# A minibinder against a Pleosporineae Ecp2 domain protein

The target is an Ecp2 effector protein domain-containing protein from Pleosporineae, and the binder is a 77-residue minibinder. Every structure and binding outcome here is computed, and none is measured.

Target sequence: MMHAAIVLSMLLAGGASIPTQPLSTMSSLSRRDVNPLCYFSGHQPTEETYLQGVAQYCNHYVHNGIRLEDKVDLVATITLKDTYDCPISWIYKIRWVDDAGFGPVDISNDMCVSKFHEVVDDSTCMDGQKKFMFGKKYWIEFGNKRGSKLWIETRQRNYDEFPRKCRNSLV

Starting design: MEVRARVEENNGHLVIVVEKGEFNPKTGNLTVEEKTIVPKPPDSKREDVEELAKALEEKLTELLKSGNIDISLSDFI

The binder's third strand pairs with a target strand, K35 and I37 making backbone hydrogen bonds with target D73, and I37 also with target V75. On one flank, binder N10, N11 and H13 meet target H63, I66, R67 and D106. On the other, the binder's tail reaches target K93, R155 and R157 through Y159. Below, residues belong to the binder unless marked as the target's.

## Step 1: N10R+D75E+I77V

N10R+D75E+I77V is predicted to bind far more weakly than the start. N10, on the first strand, hydrogen-bonds to the backbone of target R67, while in the tail D75 pairs with target R155 and I77 bonds to target R157. The variant has no reliable pose, so the damage could lie on either flank.

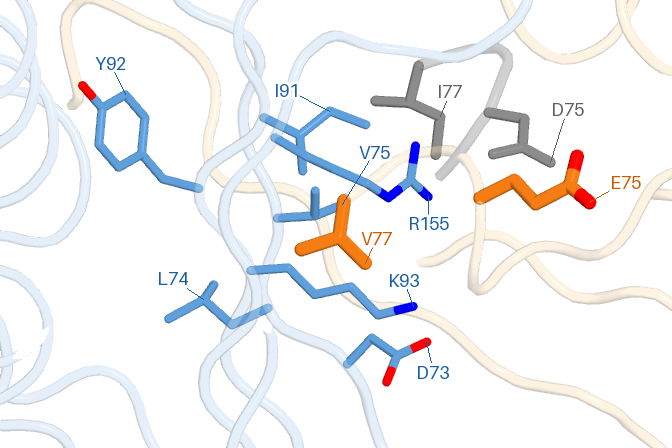
D75E and I77V, overlaid on the starting pose near target V75, K93 and R155, with old side chains gray, new ones orange and target residues blue. The close-ups each come from a single predicted structure, whose polar contacts are dashed; the description keeps to bonds found in a majority of the models.

## Step 2: K35A+I37V+D75F

With K35A+I37V+D75F, computed binding goes down sharply. Two strand side chains resting on target V72 shrink, and the tail loses the charge that pairs with target R155. Either could matter, but no dependable complex emerges to tell us.

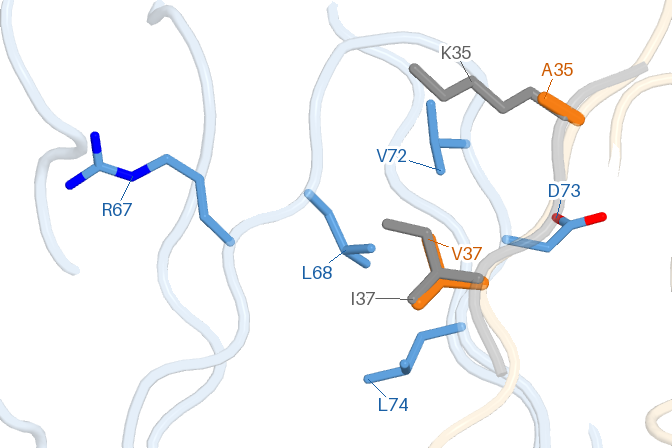
I37V and K35A on the starting pose, near target V72, D73 and L74.

## Step 3: V38R

V38R is predicted to weaken binding greatly. This third-strand valine only grazes target V75, so its contacts don't explain why the variant cannot be placed confidently. Perhaps arginine's length or charge is unwelcome beside the paired strands.

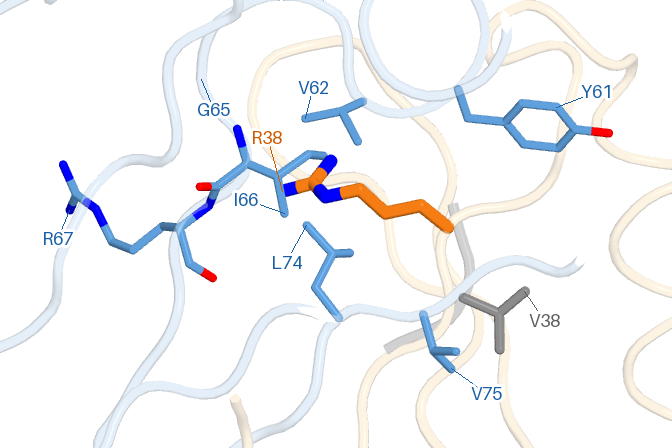
V38R on the starting pose, with target L74 and V75.

## Step 4: N11Y+P42Q+I77N

Predicted affinity is far lower for N11Y+P42Q+I77N. All three sites lie in loops: N11 hydrogen-bonds to target D106, P42 leans on target H60 and Y61, and I77 bonds to target R157. Without a trustworthy pose, their effects cannot be separated.

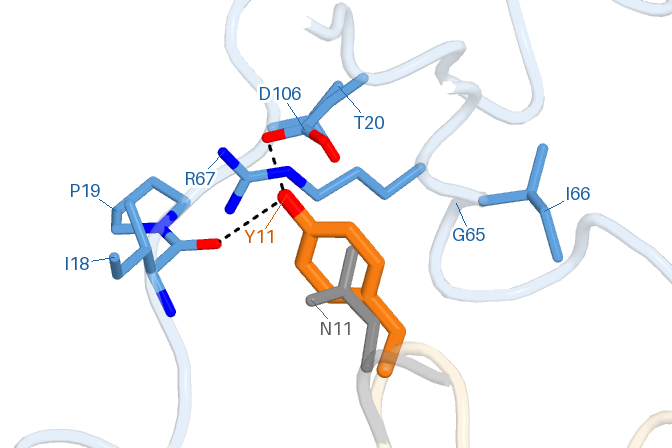
N11Y, with target G65, I66, R67 and D106.

## Step 5: S72D

S72D is predicted to bind more tightly than the start. In the tail loop, serine hardly reaches target K93, whereas aspartate forms salt bridges with target K93 and R155. Matching that basic patch probably explains the gain. D75 also adds backbone-mediated hydrogen bonds with target R157 and N158, although S74 slips off target V75. This becomes the best design so far, and S72D carries forward.

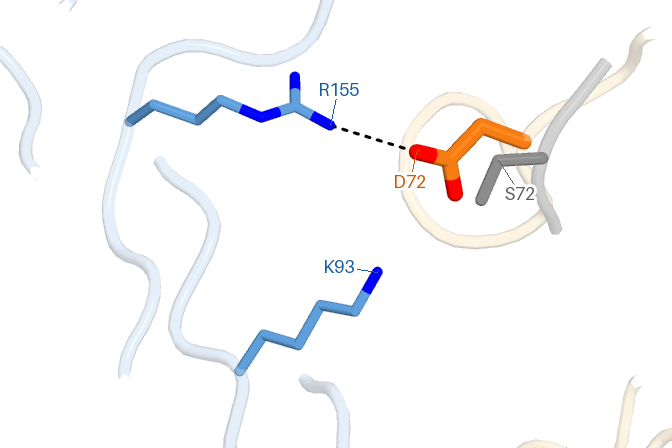
S72D beside target K93 and R155.

## Step 6: N11D+I37N+S74F

Adding N11D+I37N+S74F sends computed binding far down, leaving no convincing pose. Each mutation is suspect. D11 brings an acid toward target D106, N37 puts a polar group where isoleucine covers target V72 and L74, and F74 removes the tail hydroxyl available to target K93.

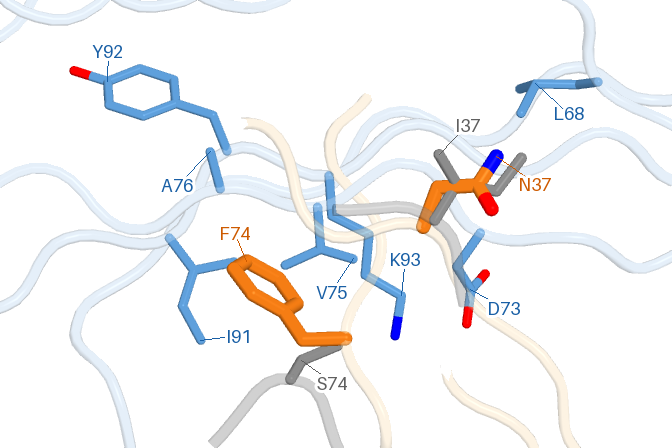
I37N and S74F on the earlier pose, near target L68, V75 and K93.

## Step 7: E34Q+K40Q+P42I

E34Q+K40Q+P42I is predicted to bind much worse than the S72D design. Neutralizing E34 on the third strand might ease repulsion from target D73, yet the variant finds no clear placement. In the following loop, K40 skims target H60 and Y61 and P42 rests against them, but these contacts identify no culprit.

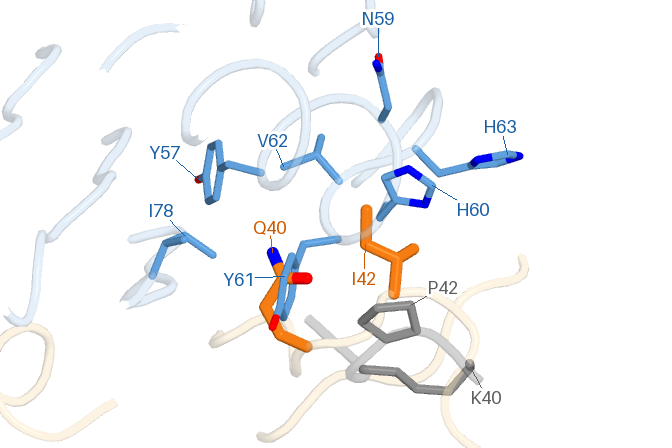
K40Q and P42I on the earlier pose, near target H60, Y61 and H63.

## Step 8: N10M+N11Y+I77V

For N10M+N11Y+I77V, predicted affinity is lower. The binder shifts, with Y11 against target I66 and V77 against target V75. M10 holds no lasting contact, and the asparagines' hydrogen bonds to target G65, R67 and D106 disappear. The new packing seems a poor exchange for those polar anchors.

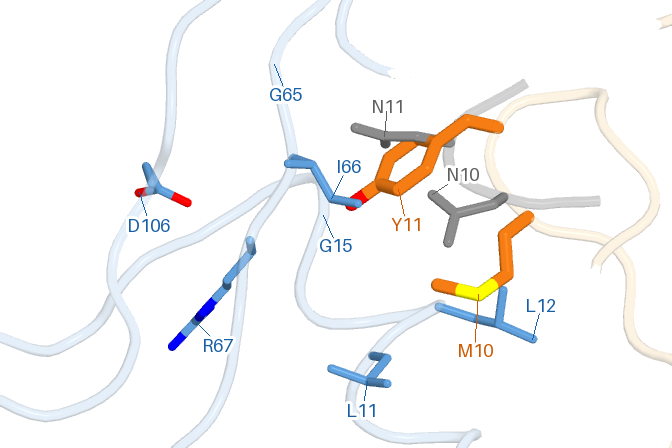
N11Y and N10M, with target I66, R67 and D106.

## Step 9: T36V+I37L+P42I

T36V+I37L+P42I is predicted to strengthen binding. On the third strand, V36 keeps threonine's contacts with target D73 and V75 using a wholly nonpolar side chain. L37 preserves the backbone pairing and trades target L74 for target L68. I42 has the backbone NH that proline lacks, and now makes a backbone hydrogen bond with target H60 while touching target H63. On the second strand, H13 gains contacts along target Y61 through H63.

The credit belongs to the set, though P42I is evidently tolerable in this company despite step 7. All three join S72D in the best design so far.

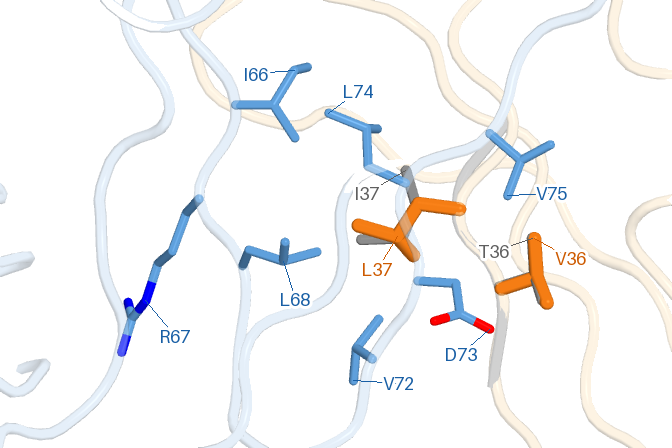
I37L and T36V, with target L68, V72, D73 and V75.

## Step 10: N11M

N11M leaves predicted affinity about the same. Methionine keeps the backbone hydrogen bond to target N64, loses the bond to target D106, and spreads across target G65, I66, R67 and D106. Packing may offset the lost bond. The mutation is not kept.

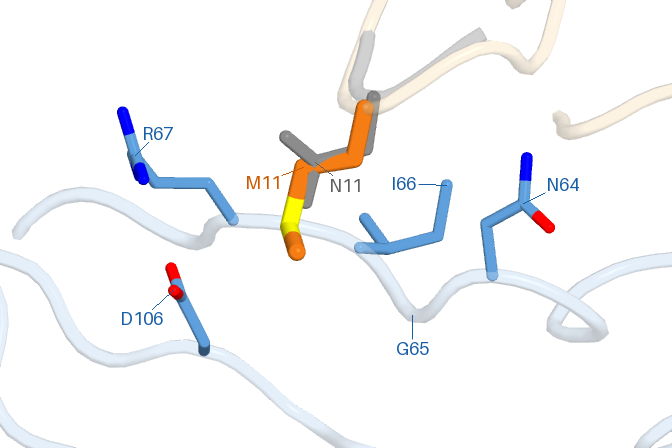
N11M among target N64, G65, I66, R67 and D106.

## Step 11: N11M+H13N+I77V

Computed binding holds roughly level with N11M+H13N+I77V. Histidine's broad contact with the target's Y61 to I66 stretch shrinks to a hydrogen bond with target G65, and I42 loses its backbone bond. Packing by M11, and by V77 on target V75, may compensate. The step 9 design stays.

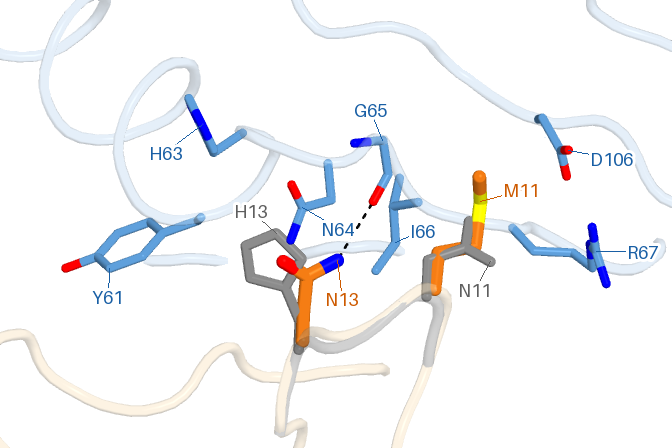
H13N and N11M, with target H63, G65, I66 and D106.

## Step 12: L73I

L73I is predicted to bind about as well as the best design so far. Neither side chain at this tail position engages the target consistently, which fits a neutral swap. Leucine stays.

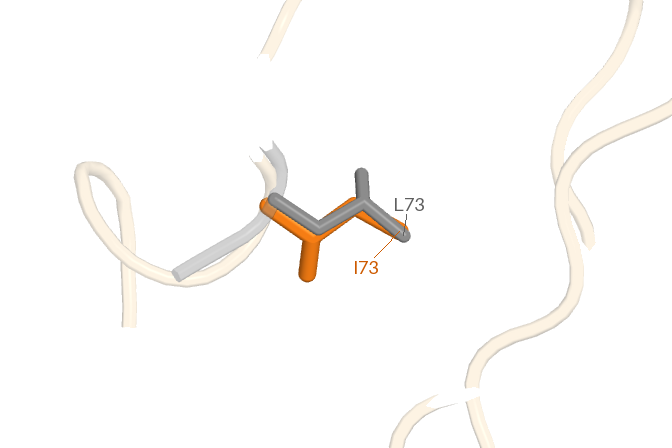
L73I, with no target residue near enough to draw.

## Step 13: N10V

N10V is predicted to bind far more weakly. Valine loses asparagine's packing against target I66 and R67 and its hydrogen bond to the target R67 backbone. Some H13 contacts go too. Since methionine also lets go here in step 8, the small polar amide probably anchors this flank.

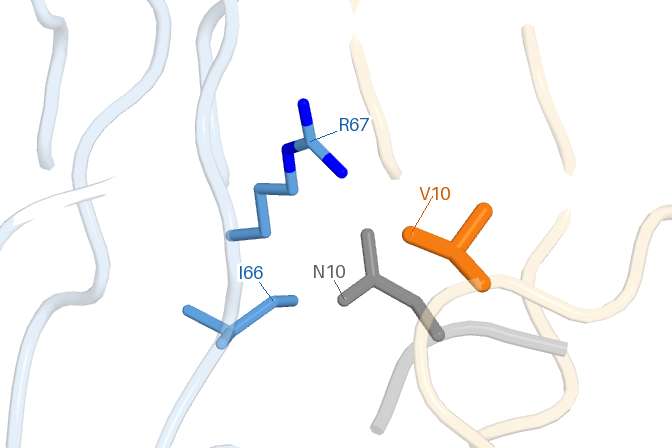
N10V beside target I66 and R67.

## Step 14: K40Q

With K40Q, predicted affinity is essentially unchanged, and lysine stays. Both residues merely brush target H60 and Y61, so the charge seems dispensable. This casts some suspicion on E34Q in step 7, although the backgrounds differ.

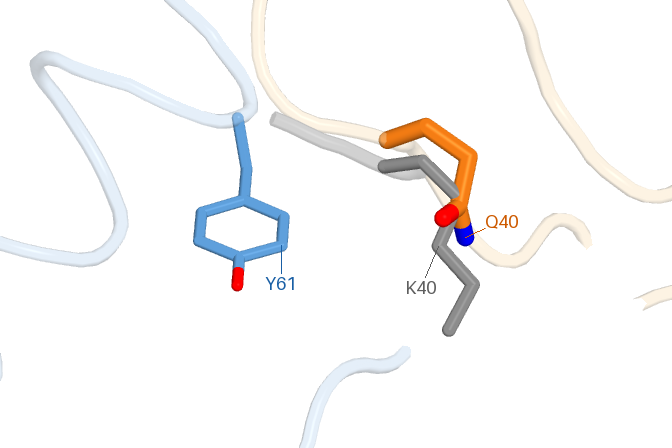
K40Q near target Y61.

## Step 15: K35E+S74F+I77V

K35E+S74F+I77V is predicted to bind far worse, and its placement is uncertain. Replacing the lysine that lies on target V72 could bring an acid close to target D73. Phenylalanine cannot reproduce a serine hydrogen bond to target K93. Both variants containing S74F fare badly, but neither isolates it.

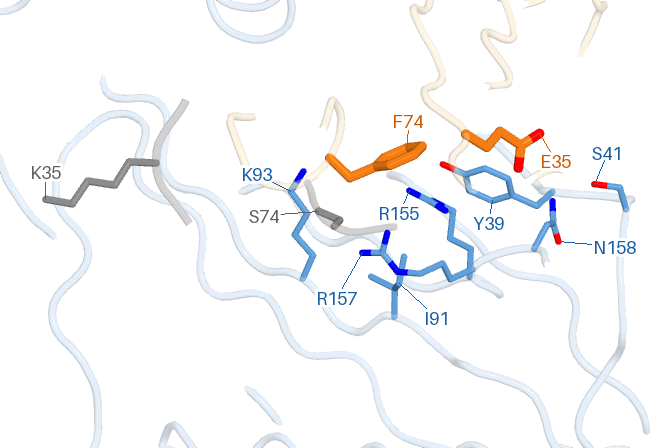
S74F and K35E, with target I91, K93 and R155.

## Step 16: V38Q

V38Q makes little difference to computed binding and is not kept. Like valine, glutamine only grazes target V75, suggesting that arginine's problem is charge or size more than polarity. H13 loses the contacts it also loses in step 13, which points to N10's own contacts as the likelier cause of that drop.

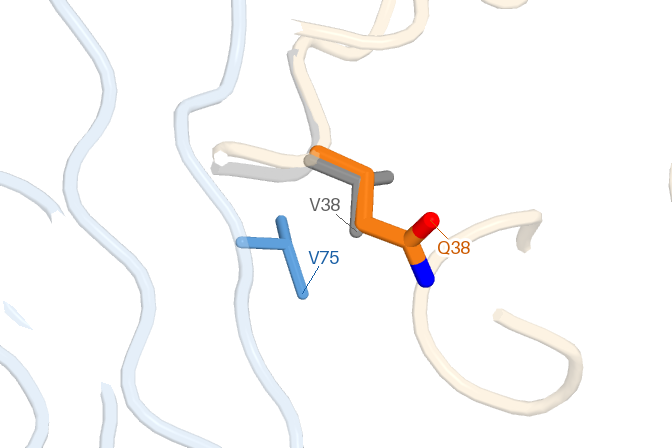
V38Q near target V75.

## Step 17: H13Q

H13Q is predicted to bind about equally well. Glutamine retains a hydrogen bond to the target Y61 backbone and contact with target I66, shedding the rest. Histidine stays, but its wider network appears to add little.

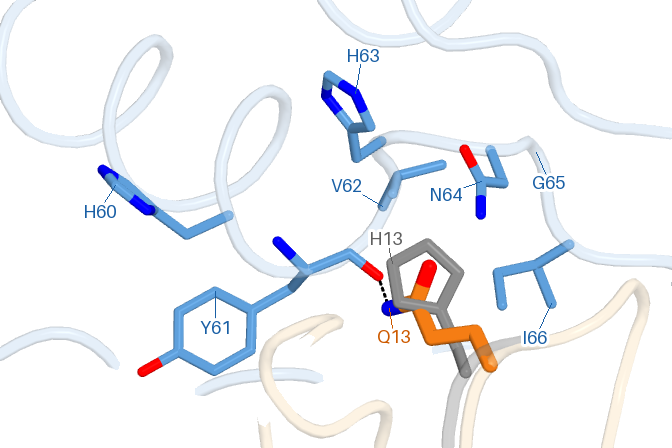
H13Q, with target H60 through I66.

## The final design

The overall best is the step 9 design, T36V+I37L+P42I+S72D. It is predicted to bind far more tightly than the start, with a confidently modelled interface.

Final sequence: MEVRARVEENNGHLVIVVEKGEFNPKTGNLTVEEKVLVPKPIDSKREDVEELAKALEEKLTELLKSGNIDIDLSDFI

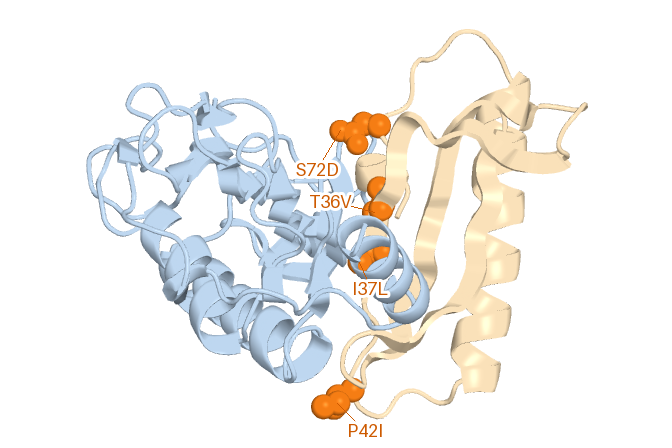
The final complex, with the target pale blue, the binder pale orange and the mutated side chains as orange spheres.

## What this target wants

The predictions favor a strand paired with target D73 and V75, carrying nonpolar side chains at binder positions 36, 37 and 39. V36 and L37 do well together with I42, whose backbone bonds to target H60. On one flank, they favor asparagine at 10 for the backbone of target R67. On the other, they favor aspartate at 72 facing target K93 and R155, alongside the retained polar contacts of S74 and D75.

Methionine at 11, isoleucine at 73, and glutamine at 13, 38 or 40 are each tolerated without predicted gain. The clearest things to avoid are valine at 10 and arginine at 38. An acid at 35, a polar residue at 37 and phenylalanine at 74 or 75 also look unfavorable, though that evidence comes only from combined mutations.